Client: The target is a LEA type 2 family protein from a Burkholderiales bacterium: MGSISRFVYGLACLTALAACAMLPSRFESPKLTLAGISLIEVGLFEQRFNLRLRVQNPNERELPLQALIYEVEINDRPFGSGVARKPVTIPGFGSAVVEVEMVSNLASVLRQLGELDKNGASRLRYRLRGNAVIGPHGSRVPFQQTGEVGIPRFNEEAGSPLY

The starting minibinder is: NDSESLLALIERVFRIYDRIQEVAAEKAEAEEEGDEEEEEELEEEIEELVRIFKKVLWKILSKIFSIAQ

Co-folded model of the target and the binder:
């Protein structure tokens, strides 16, 4: 009884391990990039922005996005954040643009403006990070993307190219 | 269409912020002294300064983030 039962359970464990190895364990995290940002509202305590986030699905299976939890840092300091429930299915090997709101507070904004004034910086570094909530069980998949944006110089030529 | 540089706008928004704090301190003194007329006048000045602050801040942030696209 014991030896045969241990052998059967040992074989079952091996098949279970093989089954786990046969699952698509090579799920690749989606890549989220900041495709655009625009200002919605300036209040005394909060500033609201619209973010356009491009979600790229590197997997063959479609990606059922349910929600996003995200933070934006500028020059390594917190700037704004948000949570958005935006159910959208990203095609396999495809992408979609998701529009979400971000909220920043006045202290964060003034801190960033003060850094620009002191340093005379012509570029802003940003970091977009957070979690994508995927599928009916709400699996949390982390994401992070960094980038830079140039700051306009006021005295550039005002030549108007035709479109 | 305002041709002020981004740095000039940033300096301006900080000056307005500082002025708001100064007027708020004057209003607190007027309140402590019981001068209701001065307190009301200072509150109206704060409201105007806040309105200007928001406009300048909108301009700054629109310039910074319109290029991120």
């Amino acid at each position: 009884m014991g030896s045969i039962s241990r052998f059967v359970y040992g074989l079952a464990c091996l098949t279970a391990l093989a089954a786990c190895a046969m699952l698509p364990s090579r799920f690749e995290s989606p890549k989220l990039t900041l495709a655009g940002i625009s200002l919605i509202e300036v209040g005394l305590f909060e500033q609201r922005f619209n973010l356009r986030l491009r979600v790229q699905n590197p997997n063959e299976r479609e990606l059922p996005l349910q929600a996003l939890i995200y933070e934006v840092e500028i020059n390594d300091r917190p700037f704004g954040s948000g949570v958005a429930r935006k159910p959208v299915t990203i095609p396999g090997f495809g992408s979609a643009v998701v529009e979400v709101e971000m909220v920043s507070n006045l202290a964060s904004v003034l801190r960033q403006l003060g850094e620009l004034d002191k340093n005379g910086a012509s570029r802003l570094r940003y970091r977009l990070r957070g979690n994508a909530v995927i599928g009916p069980h709400g699996s949390r998949v982390p994401f992070q993307q960094t980038g830079e944006v140039g700051i306009p110089r006021f005295n550039e030529e005002a030549g108007s190219p035709l479109y | 269409n305002d041709s002020e540089s981004l740095l000039a706008l940033i300096e301006r928004v900080f000056r307005i912020y500082d002025r708001i704090q100064e007027v708020a301190a004057e209003k607190a003194e007027a309140e402590e002294e019981g001068d209701e007329e001065e307190e009301e006048e200072l509150e109206e000045e704060i409201e105007e300064l806040v309105r200007i602050f928001k406009k300048v801040l909108w301009k700054i942030l629109s310039k910074i983030f319109s290029i991120a696209q």

Consultant: All structures and outcomes here come from prediction, with no binding measured.

Client: What do the binder replacements E4R, F14L and L61V do? Glu4 has no steady contact, Phe14 rests on target Leu110, Leu113 and Gly114, and Leu61 on target Leu39 and Val109.

Consultant: This mutant ranks lower, so the starting design remains the running best. No reliable pose emerges, though shrinking two hydrophobic contact residues at once may be the cost.

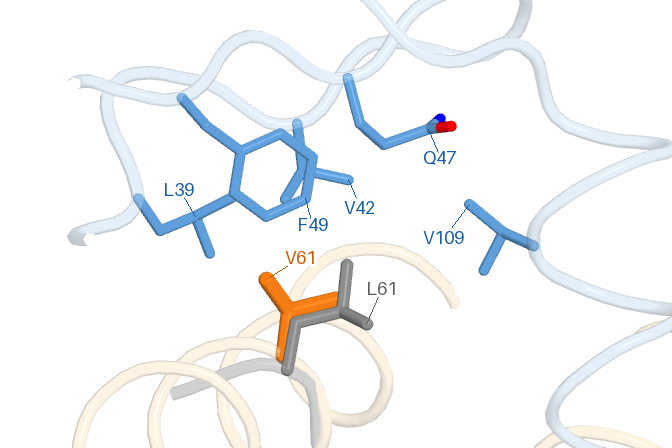
L61V overlaid on the earlier pose near target Leu39 and Val109, with the old side chain gray, the new one orange and target residues blue. Only one of the repeated predictions is pictured each time, with dashes for its possible hydrogen bonds; the discussion ignores those that don't recur across predictions.

Client: And K54L with I64K? Lys54 lies against target Val42, Gly43 and Leu44, while Ile64 grazes target Leu113, Leu116 and Leu124.

Consultant: Predicted binding is about the same, and neither is kept. The pose shifts: Leu54 misses target Leu44, Lys64 meets target Leu113 and Phe154, and backbone hydrogen bonds form with target Leu39. Binder Phe14 loses contacts, so gains and losses may cancel.

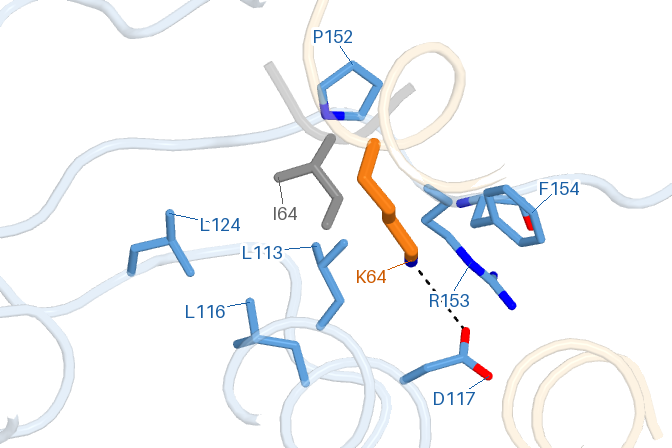
I64K near target Leu113, Leu116 and Phe154.

Client: What about F14K, Y17H and E39A? Phe14 and Tyr17 both touch target Leu110, and binder Glu39 has no steady partner.

Consultant: The mutant is predicted to bind more tightly and becomes the running best. His17 meets target Leu106, while Lys14 and Ala39 make no steady contact. Binder Glu11 no longer sits near target Asp117, and relief of that repulsion may offset the lost packing, but no replacement can be credited alone.

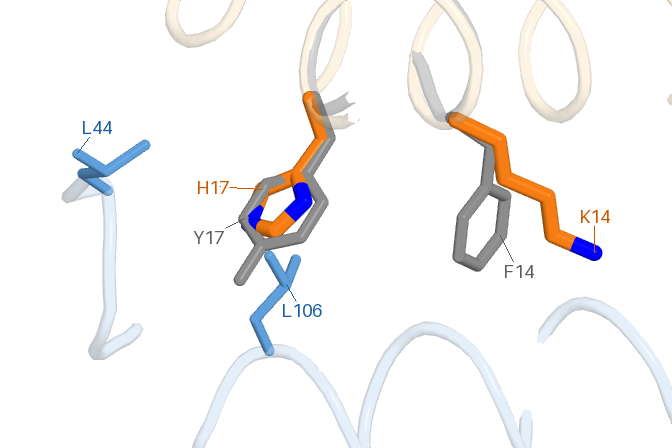
F14K and Y17H, with the old binder overlaid on the new pose, shown with target Leu44 and Leu106.

Client: How do F65I and A68I fare? Phe65 touches target Ile37, Phe49, Phe79 and Leu124. Ala68 touches target Ile40 and shares a backbone hydrogen bond with target Leu39.

Consultant: Together they are expected to enhance affinity, and both carry forward. In a shifted pose, Ile65 contacts target Ile37, Ser38, Leu39 and Phe49, Ile68 reaches target Val149, and binder Lys14 forms a salt bridge with target Asp117. Branched aliphatic side chains may fit these hydrophobic strands well.

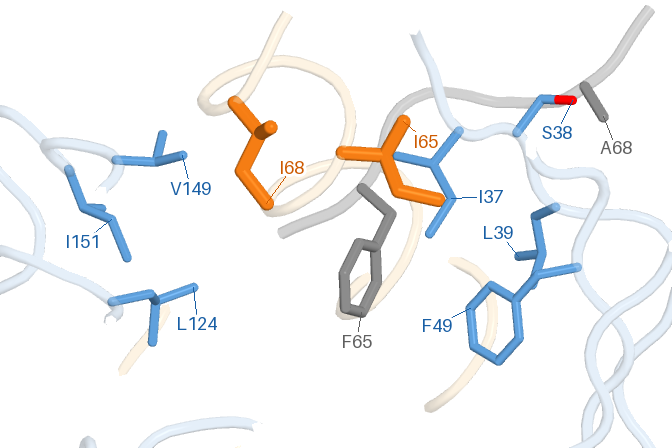
F65I and A68I among target Ile37, Leu39, Phe49 and Val149.

Client: Take L6V and I64L. Leu6 rests on target Phe154, and Ile64 brushes target Leu113 and Leu116.

Consultant: The ranking is essentially unchanged, so the running best stays. Val6 keeps its contact, and Leu64 packs against target Leu116 and Phe154. These conservative swaps probably offer much the same nonpolar surface.

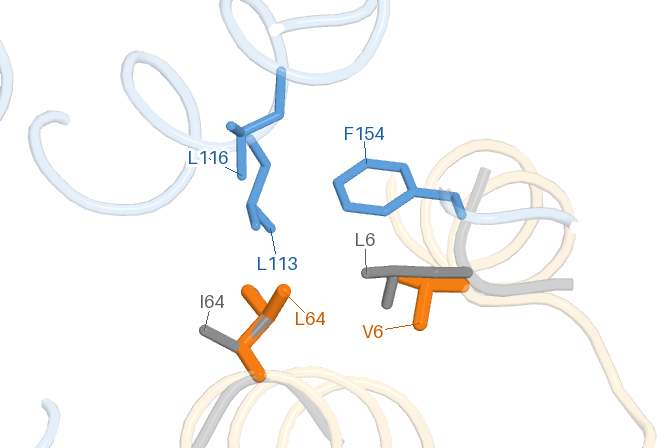
I64L and L6V beside target Leu113, Leu116 and Phe154.

Client: What happens with E4R, I60K and I68V? Glu4 has no steady partner, Ile60 touches target Leu113, and Ile68 target Val149.

Consultant: That combination is inferior by the score and is dropped. The pose moves, Lys60 makes no steady contact, and Arg4 and Val68 only graze target Asp117 and Gly150, respectively. Losing two hydrophobic contacts and the Lys14 salt bridge could explain it.

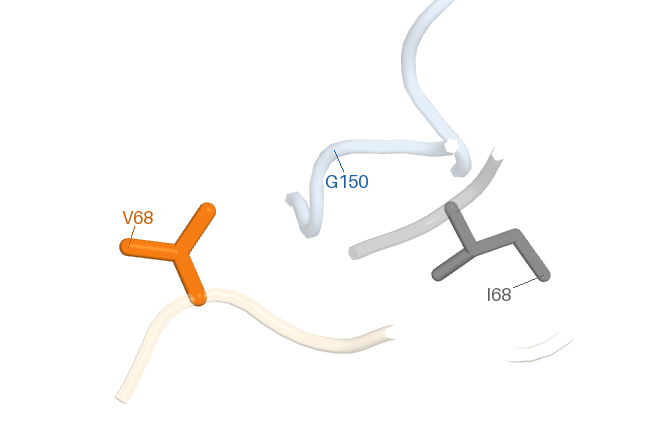
I68V near target Gly150, with the old binder overlaid on the new pose.

Client: And L6P with L57V? Leu6 touches target Phe154, and Leu57 lies against target Val42 and Gln47.

Consultant: The pair is predicted to diminish binding, so neither stays. Pro6 keeps its contact, but Val57 loses target Gln47, and the shifted pose breaks the Lys14 salt bridge. Valine may be too short here, though proline could also disturb the first helix.

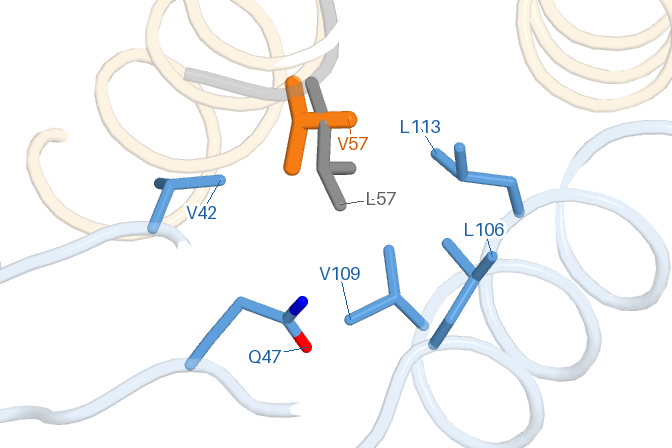
L57V near target Val42 and Gln47.

Client: What of K14F and I60T? Lys14 pairs with target Asp117, and Ile60 rests on target Leu113.

Consultant: This mutant ranks higher and takes over as the running best. The restored Phe14 covers target Leu110, Leu113 and Gly114, while Thr60 keeps the Leu113 contact. A ring plausibly suits the space beside glycine, which has no side chain. Still, both removing and restoring Phe14 accompany gains, so its value may depend on the other replacements.

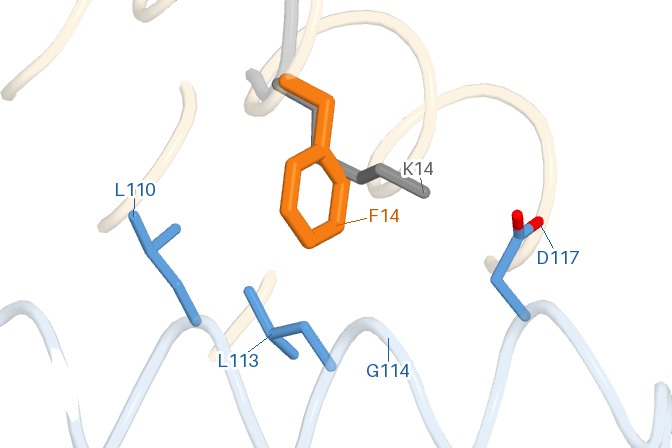
K14F beside target Leu110, Leu113, Gly114 and Asp117.

Client: Consider L6R, K63T and I64H. Leu6 and Lys63 have no steady contact now, and Ile64 touches target Leu116.

Consultant: Binding is predicted to be far weaker, and the mutant is discarded. Arg6 and Thr63 find no partner, His64 still meets target Leu116, and binder Ile65 loses target Leu39. Histidine may fit this hydrophobic spot poorly, but a mutant with lysine there was tolerated, and the contacts don't explain so large a drop.

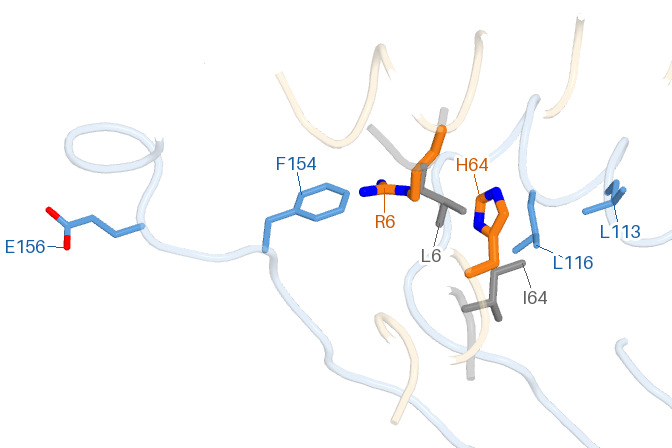
I64H and L6R near target Leu113, Leu116 and Phe154.

Client: How about S5K and Q69M? Ser5 has no steady partner, while Gln69 touches target Ile37 and hydrogen bonds to its backbone.

Consultant: These are expected to reduce affinity and are not kept. Lys5 makes no steady contact, and Met69 lies against target Gly36 and Ile37 without the hydrogen bond. That strand probably favors a polar partner such as glutamine's amide.

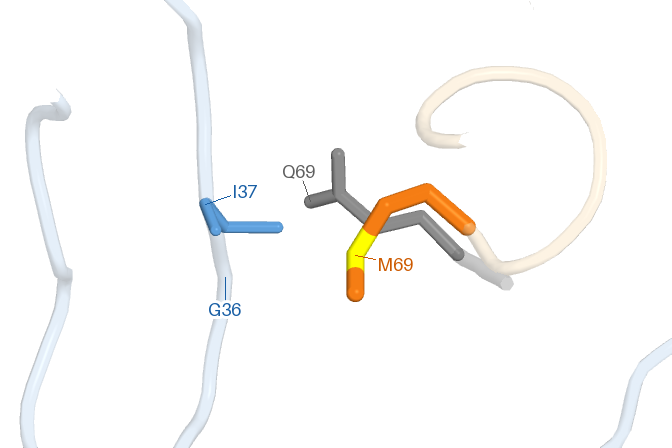
Q69M beside target Gly36 and Ile37.

Client: What comes of L7P, E11R and E38L? Leu7 grazes target Asp117, Glu11 sits near that same negative charge, and binder Glu38 has no steady contact.

Consultant: The three are predicted to boost binding, giving a new running best. Pro7 rests on target Phe154, Arg11 forms a salt bridge with target Asp117, and Leu38 has no steady partner. Turning repulsion into attraction is a likely reason, although it isn't tested alone.

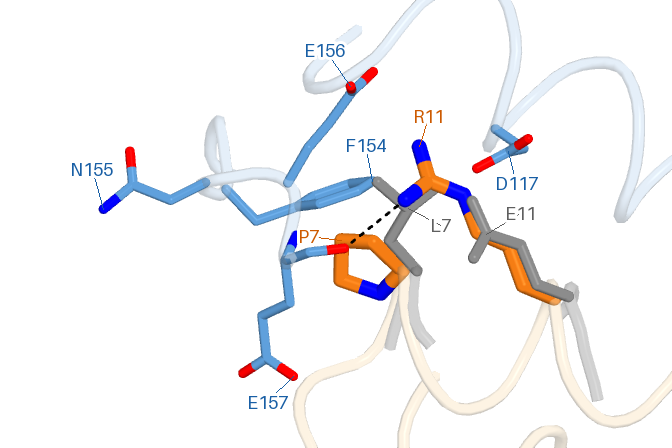
L7P and E11R near target Asp117 and Phe154.

Client: And I20V with W58R? Ile20 has no steady contact, and Trp58 spans target Leu39, Ile40, Glu41 and Val42.

Consultant: The mutant ranks lower and is set aside. Val20 also lacks a partner, and Arg58 keeps only target Leu39 and Val42, with no salt bridge to Glu41. Tryptophan's broad ring probably covers this strand better.

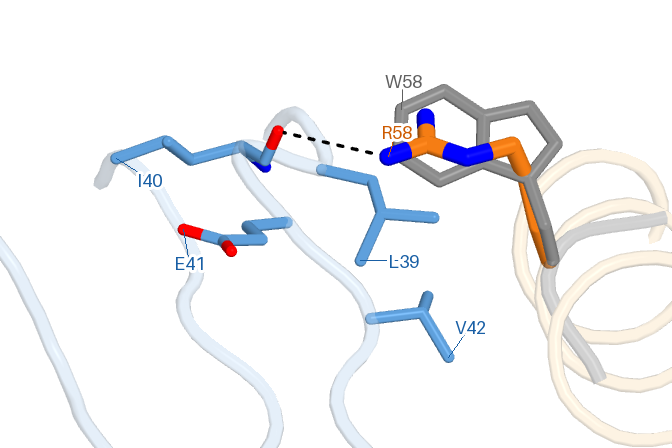
W58R along target Leu39, Ile40, Glu41 and Val42.

Client: What do R11K and F53D do? Arg11 pairs with target Asp117, and Phe53 touches target Leu44 and Leu106.

Consultant: The prediction is weaker binding, so the running best holds. Lys11 preserves the salt bridge, whereas Asp53 loses both leucines. A short, charged side chain facing a hydrophobic patch is the likelier cause.

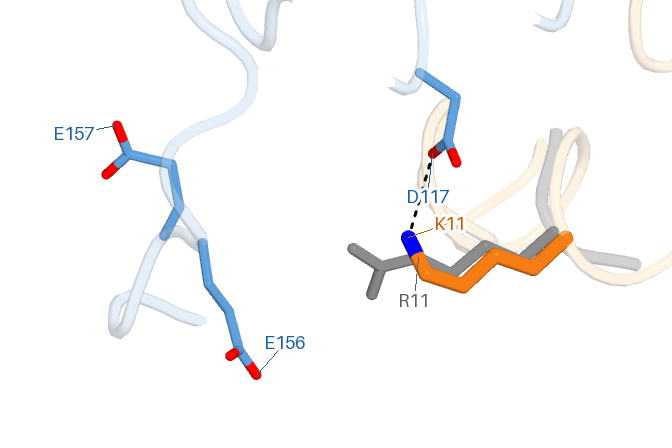
R11K near target Asp117, Glu156 and Glu157.

Client: Take R11F, F14Y and Q69L. Arg11 pairs with target Asp117, Phe14 covers target Leu110, Leu113 and Gly114, and Gln69 hydrogen bonds to target Ile37.

Consultant: This one ranks far lower and is dropped. Tyr14 keeps the packing and adds hydrogen bonds to the backbone of target Leu110 and Gly114. However, Phe11 has no steady contact, and Leu69 touches target Gly36 and Ile37 without hydrogen bonding. Losing both polar links may outweigh anything tyrosine adds.

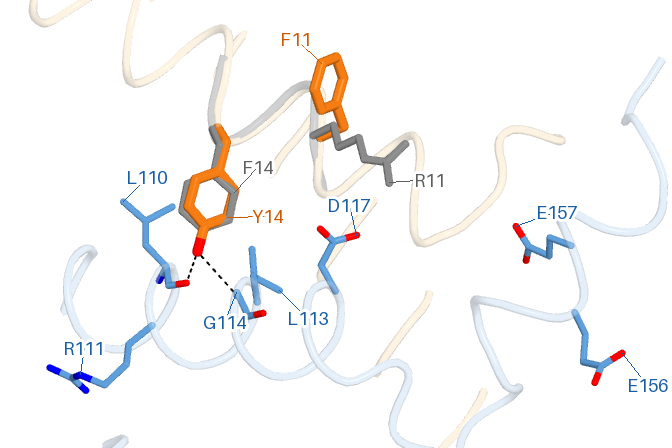
F14Y and R11F near target Leu110, Leu113, Gly114 and Asp117.

Client: What about P7V, R15A and L57F? Pro7 touches target Phe154, Arg15 hydrogen bonds to the backbone of target Pro161 and Leu162, and Leu57 meets target Val42 and Gln47.

Consultant: By the score the mutant is inferior, and nothing carries forward. Val7 keeps its contact and Phe57 adds target Leu106, Val109 and Leu113, but Ala15 loses the hold on the target's tail. Those hydrogen bonds may matter more than extra packing, or phenylalanine may crowd the site.

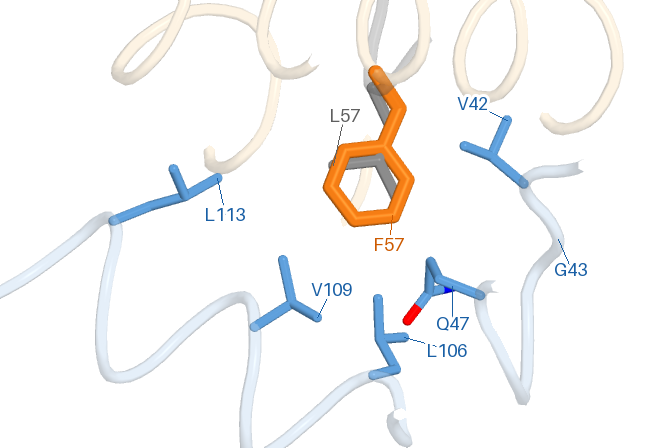
L57F among target Val42, Gln47, Leu106, Val109 and Leu113.

Client: And S5P with S62R? Ser5 just brushes target Asn155, and Ser62 target Leu39.

Consultant: Predicted affinity hardly moves, and neither is adopted. Pro5 still only grazes target Asn155, while Arg62 packs against target Leu39. Both positions seem peripheral.

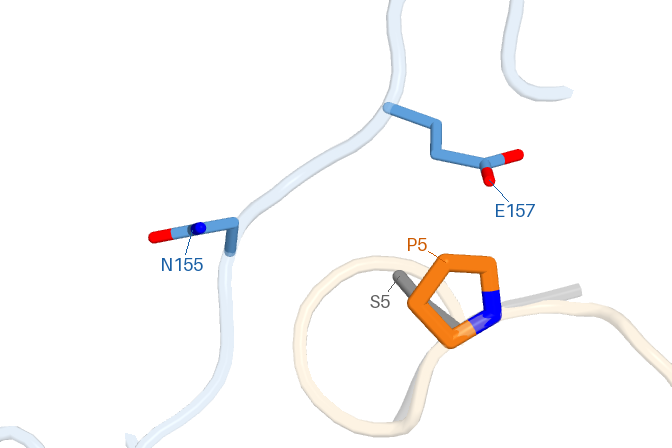
S5P near target Asn155 and Glu157.

Client: How do F53Y and K54I fare? Phe53 lies against target Leu44 and Leu106, and Lys54 against target Gly43.

Consultant: The mutant is predicted to bind more weakly and is not kept. Tyr53 retains both leucines and Ile54 adds target Val42, so the contacts don't account for it. Tyrosine's hydroxyl may be poorly accommodated between nonpolar side chains.

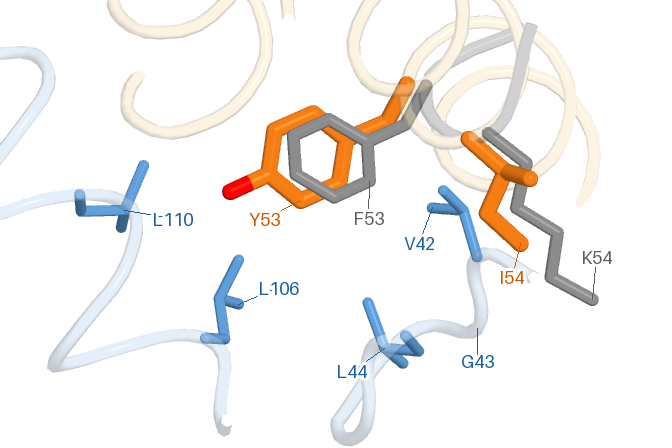
F53Y and K54I near target Val42, Gly43, Leu44 and Leu106.

Client: Which design is best overall?

Consultant: The one carrying L7P, E11R, Y17H, E38L, E39A, I60T, F65I and A68I ranks far higher than the start, with a confidently predicted interface: NDSESLPALIRRVFRIHDRIQEVAAEKAEAEEEGDEELAEELEEEIEELVRIFKKVLWKTLSKIISIIQ

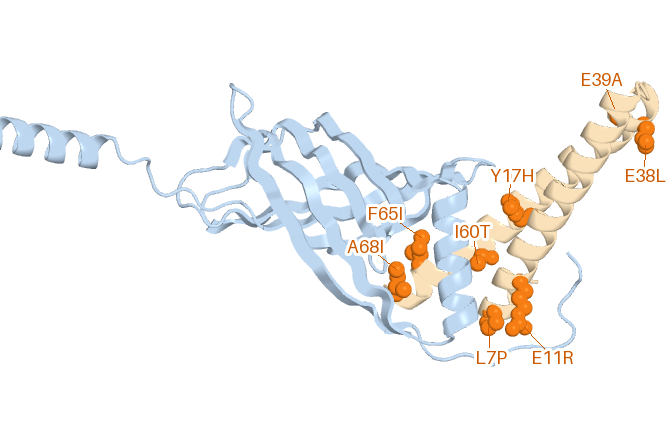
The final complex, with the target pale blue, the binder pale orange and side chains that differ from the start as orange spheres.

Client: So what does this target want from a binder?

Consultant: The predictions favor broad hydrophobic coverage with a few polar anchors, though every mutant combines replacements, so single preferences are inferred. On the binder's second helix, they favor Phe53 against target Leu44 and Leu106, medium-sized Leu57 by target Val42, and Trp58 across target Leu39 to Val42. Leu61 meets target Leu39 and Val109, and isoleucines at 65 and 68 suit the strands around target Ile37, Phe49 and Val149.

On the first helix, Ile10 and Phe14 cover the target helix around Leu113, and Pro7 meets target Phe154. The favored anchors are a positive charge at binder position 11 for target Asp117, Arg15 for the backbone of the target's tail, and Gln69 for the backbone of target Ile37.

The predictions argue against an acid facing target Asp117, charges at binder positions 53, 58 or 60, shrinking Leu57, Leu61 or Ile68, and trading the polar anchors for nonpolar side chains, even when other contacts are gained.